# A nanobody against a halobacterial NO VEIN domain

The binder covers a helical face of its target and the exposed edge of a neighboring strand, a surface that mixes hydrophobic and charged side chains. The target is a Protein NO VEIN C-terminal domain-containing protein from Halobacteria, possibly a single domain of it, and the binder is a nanobody. All structures and outcomes here are computed from models of the interface, not measured.

Target: MSRSSNASRYGSLAEKYLADERGLVLDGQHTSWCDARFQNGTPVEIKSAMVSTGYFQIYRKYHEKLREAGGWYGFVVYREHGDEIRVLKTRMTRPSRLPLQSLWSPTGGHRDSEKAKISFSEICCD

Starting nanobody: DVQLQASGGGSVQAGGSLRLSCVASQNVLSFIRLGWYRQVPGSQRERVALIFEETFVYAGSVEGRFTISRDNAKNSIYLQMNNLKPEDSAVYYCRAERRRAYWGQGTQVTVSS

Modelled complex:
């Protein structure tokens, strides 16, 4: 219960930081595939994870919507400190630059959806 | 207007510690960003540490050695600098921002080998 609540809080902190740092407008409409936009309306999907997790999870359905919309991912890697976070790395990248073709797999009980795990090293490398 | 007064600089041998202070003329909670920057002559000012709400960010070169903090009762922000290296020698500036940025006057840190 408290760990789940802290993870939601940490995600919100990471999202606000990235939006502030990159000049993004957070989407108050809560679309299922987009958390933010650049000033010109270009959609941004923000993904955050603790450094100990080692990867981000991406769902194929939303990845394809983001790619088709000409959007971006905004990745944040952080370490938790109680109620606070310490941001270690951020990266803005296009969906087409992620090496996902062979990584799609079905989600647990929902066979008509796919997800991929992409390691921090695949995102944070030059 | 907002005034920021930086202090705490000085000379120290490598491996030593210093604590920088920056006193604001207004409540530090009124700012969305509080930070420390440093500048070596001939280079651009670089961000060393940042507080953005409950989010803390450090330059990679100081991670694990420096800690930014704030004290709301004293309207101050601090930079605790441990295990100092000669390459940390610079003028250090505090910065506070809400709609616009305000800068302290700087305090010199000199680390000798």
């Amino acid at each position: 219960m408290s760990r789940s609540s802290n993870a939601s809080r940490y995600g919100s902190l990471a999202e606000k930081y990235l939006a502030d740092e990159r000049g993004l407008v957070l989407d108050g409409q809560h679309t299922s595939w987009c958390d933010a936009r650049f000033q010109n309306g270009t959609p941004v999907e923000i993904k955050s994870a603790m450094v100990s997790t080692g990867y981000f999870q991406i769902y194929r359905k939303y990845h394809e919507k983001l790619r088709e919309a000409g959007g971006w991912y905004g990745f944040v890697v952080y370490r938790e400190h109680g109620d606070e976070i310490r941001v270690l790395k951020t990266r803005m990248t296009r969906p087409s630059r992620l090496p996902l073709q062979s990584l799609w797999s079905p989600t647990g009980g929902h066979r008509d959806s796919e997800k991929a795990k992409i390691s921090f090293s695949e995102i944070c490398c030059d | 207007d907002v005034q920021l007064q930086a202090s705490g600089g000085g000379s120290v041998q490598a491996g030593g510690s210093l604590r920088l202070s920056c006193v604001a003329s207004q409540n530090v909670l009124s700012f969305i960003r509080l930070g420390w920057y440093r500048q070596v002559p001939g280079s651009q000012r670089e961000r060393v540490a940042l507080i953005f709400e409950e989010t803390f960010v450090y330059a990679g070169s100081v991670e694990g050695r420096f800690t930014i903090s704030r004290d709301n009762a004293k309207n101050s922000i601090y930079l605790q600098m441990n295990n100092l290296k000669p390459e940390d020698s610079a003028v250090y500036y505090c910065r506070a921002e809400r709609r616009r940025a305000y800068w302290g006057q700087g305090t010199q840190v000199t680390v000798s080998s």

Numbering is sequential along each chain, without antibody conventions. At the start, the binder's CDR2 loop rests against target Leu13, Lys16 and Tyr17, and its backbone hydrogen-bonds to Ile85 and Val87 on the target's strand. Binder Arg33 and Arg47 form salt bridges with target Asp20 and Glu21, respectively. Each variant carries one swap in the binder and is compared with the baseline, the best design so far.

## 1. Position 52

Changing phenylalanine 52 to histidine is computed to be strongly unfavorable. In CDR2, Phe52 lies against target Lys16, Tyr17 and Asp20, whereas the histidine variant cannot be placed reliably. A smaller, more polar ring probably covers this patch less well.

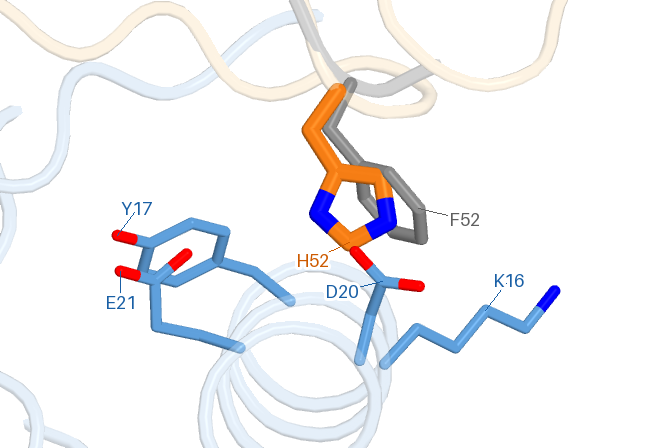
Phenylalanine 52 (old, gray) to histidine (new, orange), overlaid on the baseline pose, with target Lys16, Tyr17, Asp20 and Glu21 in blue. Throughout, dashed lines are the polar contacts of just the one model drawn; the text goes by what most predictions agree on, which may be fewer bonds.

## 2. Position 55

With threonine 55 to valine, computed binding goes up. Thr55 in CDR2 touches target Tyr17 and Ile85, and valine adds Leu13 and Val87. Trading a hydroxyl for a methyl keeps the shape and probably suits these hydrophobic neighbors. Binder Glu53 also gains a salt bridge with target Lys16. Val55 joins the baseline.

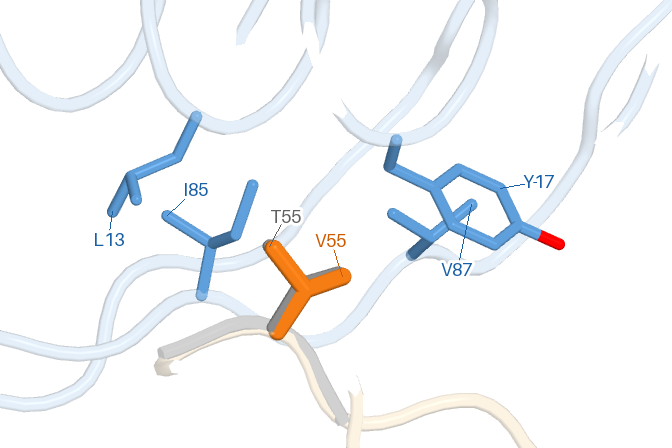
Threonine 55 to valine, with target Leu13, Tyr17, Ile85 and Val87.

## 3. Position 33

The calculation strongly disfavors arginine 33 to isoleucine. Arg33 in CDR1 forms a salt bridge with target Asp20, which a hydrocarbon side chain cannot do. No dependable binding pose emerges, suggesting that this charge pair helps anchor the binder.

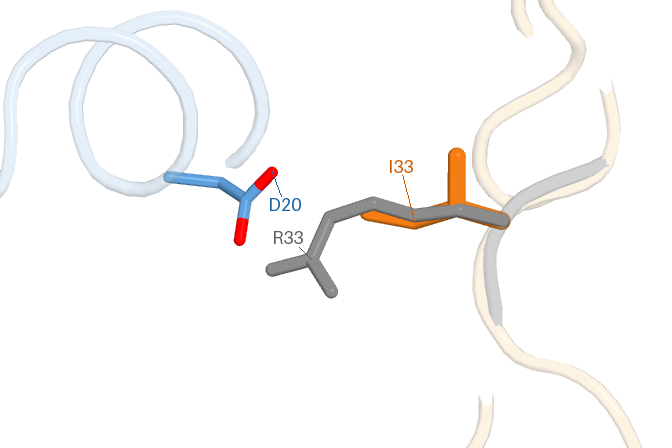
Arginine 33 to isoleucine, overlaid on the baseline pose, with target Asp20.

## 4. Position 57

Valine 57 to isoleucine is predicted to be very harmful. Val57 in CDR2 sits against target Tyr17, and with just one more carbon the modelled complex becomes uncertain. The fit may be sensitive to shape, though the contacts do not reveal the cause.

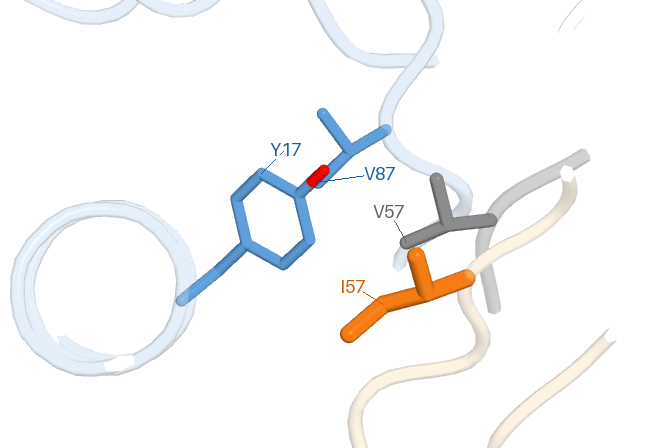
Valine 57 to isoleucine, with target Tyr17 and Val87.

## 5. Position 57

Computed binding goes down sharply with valine 57 to methionine. Methionine is longer and more flexible, but it too yields no reliable pose in place of valine's contact with target Tyr17. Hydrophobicity alone appears insufficient here.

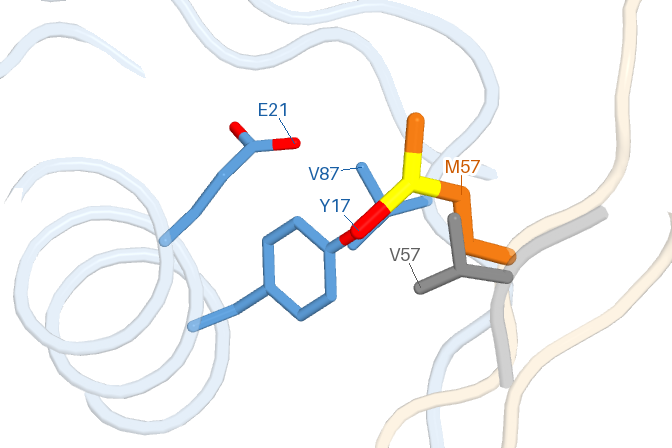
Valine 57 to methionine, with target Tyr17, Glu21 and Val87.

## 6. Position 33

Arginine 33 to asparagine is computed to be highly unfavorable, and the binder's placement is again uncertain. Asparagine can donate hydrogen bonds, but it is short and neutral. The link to target Asp20 probably needs arginine's reach, its charge or both.

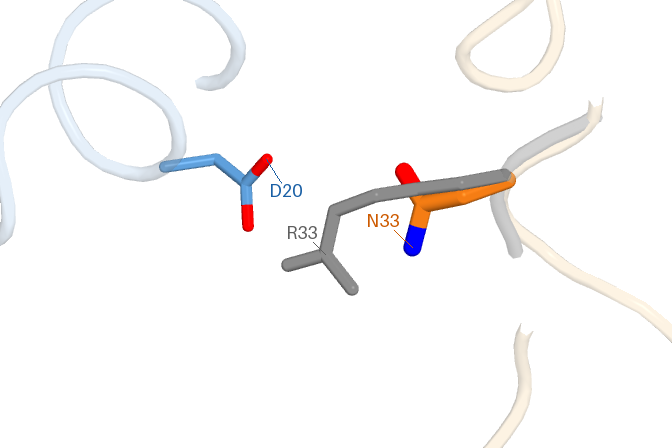
Arginine 33 to asparagine, overlaid on the baseline pose, with target Asp20.

## 7. Position 32

Isoleucine 32 to lysine is predicted to be helpful. Ile32 in CDR1 makes no lasting contact with the target, whereas lysine reaches Asp20 and forms a salt bridge. This added attraction beside binder Arg33 plausibly explains the gain, and Lys32 is carried forward.

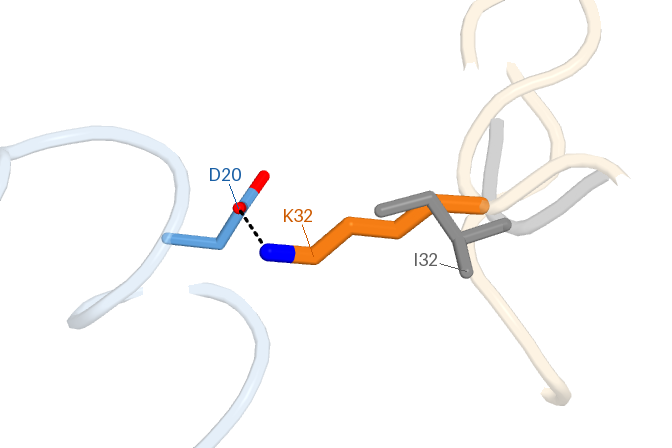
Isoleucine 32 to lysine, with target Asp20.

## 8. Position 54

The calculation favors glutamate 54 to leucine. Both CDR2 residues lie against target Leu13 and Glu84 and share a backbone hydrogen bond with Ile85. Since the partners are unchanged, the benefit may come from removing a negative charge near target Asp83 and Glu84. The baseline now includes Leu54.

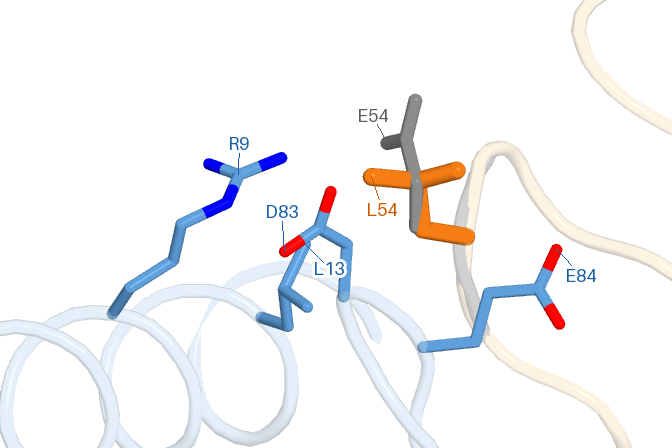
Glutamate 54 to leucine, with target Arg9, Leu13, Asp83 and Glu84.

## 9. Position 33

Replacing arginine 33 with phenylalanine is predicted to be severely harmful. In the current baseline, Arg33 bridges to both Asp20 and Glu21 of the target. The aromatic ring supplies bulk without a complementary charge, which probably explains why no convincing pose results.

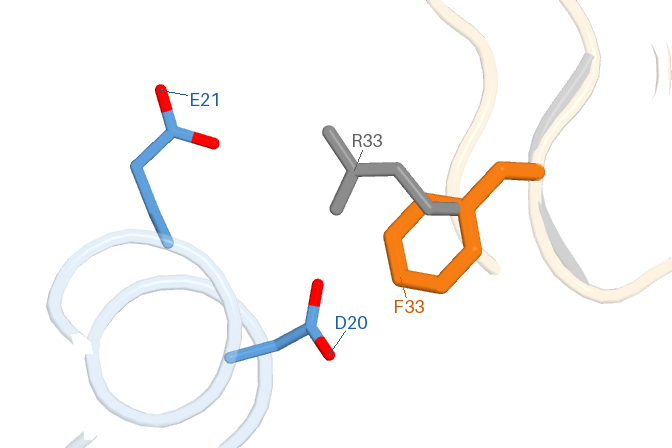
Arginine 33 to phenylalanine, overlaid on the baseline pose, with target Asp20 and Glu21.

## 10. Position 52

On the present baseline, phenylalanine 52 to histidine is computed to be unfavorable, though less drastically than before. This time the complex holds. Histidine stays against target Tyr17 and Asp20 and hydrogen-bonds to the latter, but loses Lys16. Binder Arg47 also gains a hydrogen bond to Tyr17. The new polar contacts apparently do not repay the loss of phenylalanine's broader packing.

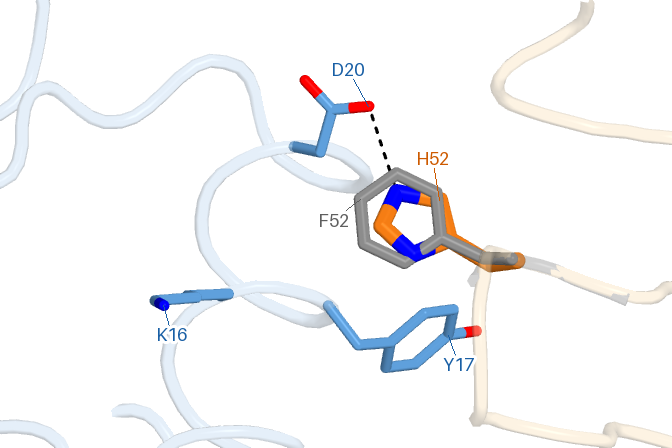
Phenylalanine 52 to histidine, with target Lys16, Tyr17 and Asp20.

## 11. Position 30

Serine 30 to arginine is predicted to be harmless but no real help. Neither side chain engages the target persistently from this CDR1 position, so the extra positive charge finds no partner. The baseline keeps Ser30.

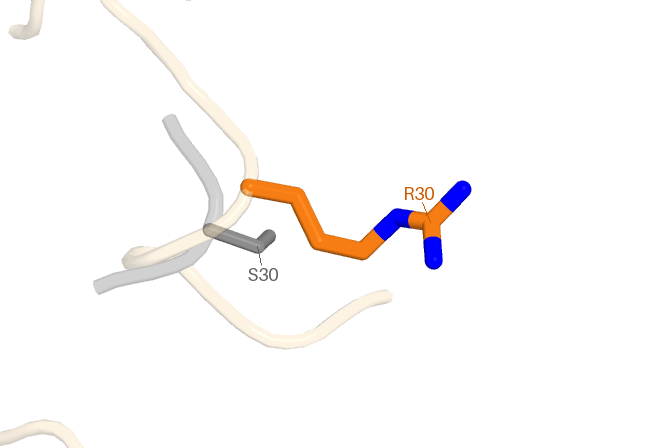
Serine 30 to arginine, with no target residue close enough to draw.

## 12. Position 54

For leucine 54 to isoleucine, computed binding goes down steeply. Isoleucine retains the contacts with target Leu13 and Glu84 and the backbone bond to Ile85, and binder Arg47 gains a hydrogen bond to target Tyr17. The contacts therefore do not explain the loss. One possibility is that branching next to the backbone strains this part of the loop.

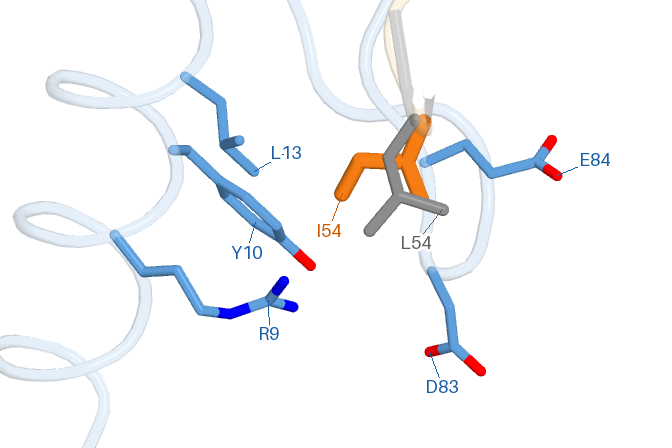
Leucine 54 to isoleucine, with target Arg9, Tyr10, Leu13, Asp83 and Glu84.

## 13. Position 100

Arginine 100 to aspartate is computed to be roughly neutral and is not kept. This CDR3 position has no stable contact with the target under either charge. The hydrogen bond from binder Arg47 to target Tyr17 appears again, without a net benefit.

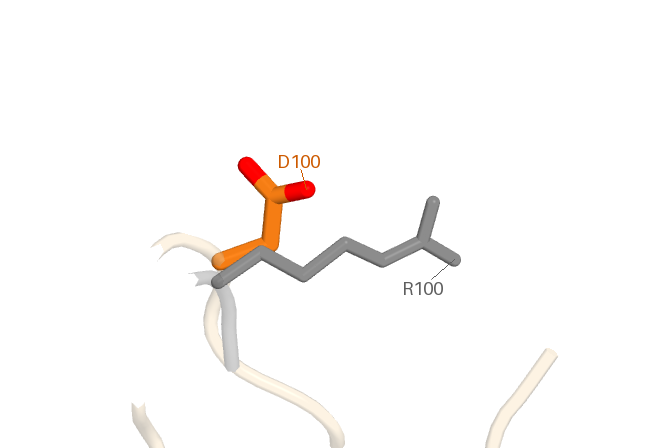
Arginine 100 to aspartate, with no target residue close enough to draw.

## 14. Position 57

Valine 57 to tyrosine is disfavored by the calculation. Valine sits firmly on target Tyr17, whereas the new ring only grazes Tyr17 and Val87. Binder Arg47 gains a hydrogen bond to target Tyr17, and binder Glu63 a salt bridge with target Arg79, but these do not compensate. Tyrosine costs less than the smaller isoleucine and methionine did, so shape probably matters more than size alone.

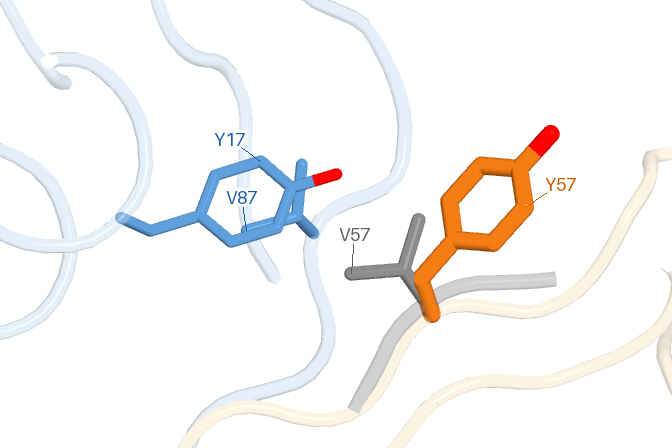
Valine 57 to tyrosine, with target Tyr17 and Val87.

## 15. Position 98

Computed binding hardly moves with arginine 98 to glycine. Neither residue makes sustained contact with the target from this CDR3 position, which is consistent with the side chain being dispensable for recognition. The baseline is unchanged.

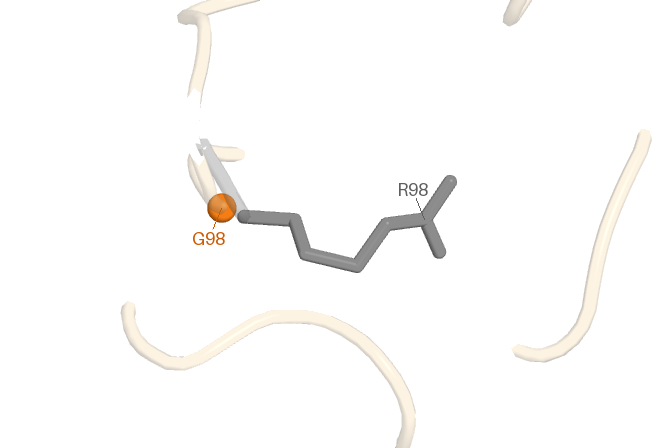
Arginine 98 to glycine, with no target residue close enough to draw.

## 16. Position 55

Changing valine 55 to arginine is predicted to be very harmful. Val55 nestles among target Leu13, Tyr17, Ile85 and Val87, while the arginine variant has no trustworthy pose. A long, charged side chain probably cannot fit this hydrophobic pocket or stay hydrated within it.

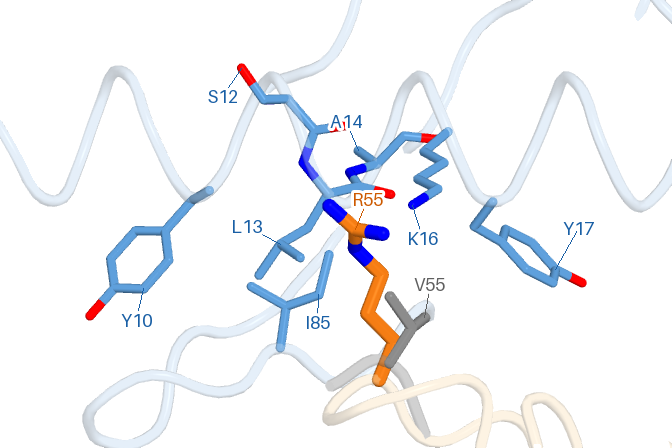
Valine 55 to arginine, overlaid on the baseline pose, with target Tyr10, Ser12, Leu13, Ala14, Lys16, Tyr17 and Ile85.

## 17. Position 54

Leucine 54 to lysine leaves computed binding about level. Lysine preserves the contacts with target Leu13 and Glu84 and the backbone bond to Ile85, and adds packing and a salt bridge with Asp83. The cost of partly dehydrating its charge may cancel that attraction. Leu54 stays.

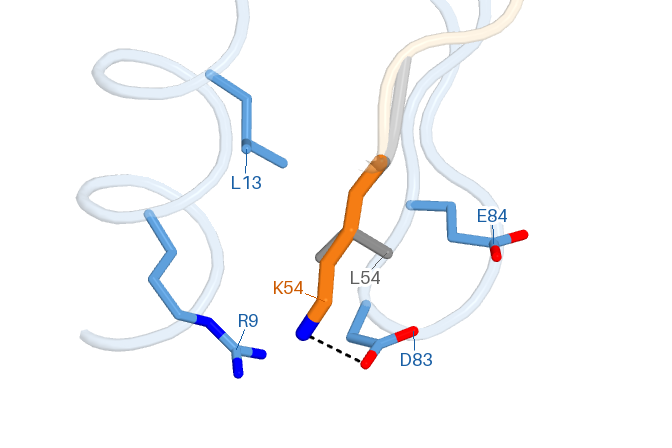
Leucine 54 to lysine, with target Arg9, Leu13, Asp83 and Glu84.

## The resulting design

The best design is variant 8, which combines threonine 55 to valine, isoleucine 32 to lysine and glutamate 54 to leucine. Its predicted binding is far better than that of the starting nanobody, and its interface is modelled with confidence.

Final nanobody: DVQLQASGGGSVQAGGSLRLSCVASQNVLSFKRLGWYRQVPGSQRERVALIFELVFVYAGSVEGRFTISRDNAKNSIYLQMNNLKPEDSAVYYCRAERRRAYWGQGTQVTVSS

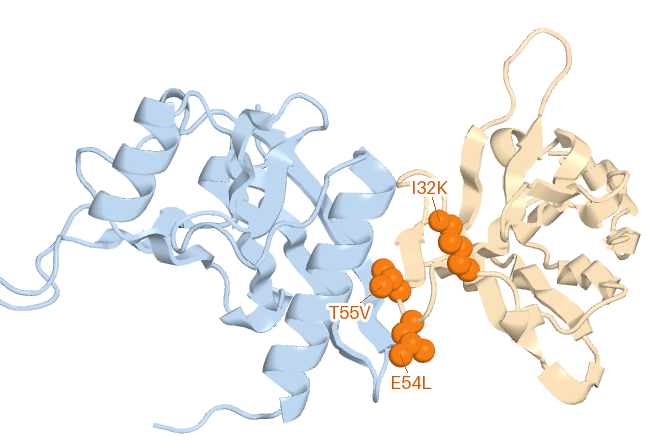
The whole final complex, with the target pale blue, the binder pale orange and the side chains that differ from the start as orange spheres.

## What this target wants

The predictions favor a closely fitted CDR2 supported by positive charge from CDR1. In the models, binder residues 54 and 56 pair through their backbones with the target strand at Ile85 and Val87. Around that pairing, the preferred side chains are compact, nonpolar valine at 55, valine at 57 against target Tyr17, and phenylalanine at 52 across target Lys16, Tyr17 and Asp20. Position 54 accepts leucine or lysine, both uncrowded next to the backbone and neither acidic.

Target Asp20 and Glu21 are best matched by binder Arg33, with Lys32 reinforcing the link to Asp20. Binder Arg47, Glu53, Phe56, Tyr58 and Glu63 also make modelled contacts, but no swap tests their importance.

The predictions argue against neutral replacements for Arg33, histidine at 52, glutamate or isoleucine at 54, arginine at 55, and the larger side chains tried at 57. Changes of charge at binder positions 30, 98 and 100, which make no lasting contact with the target, have little computed effect.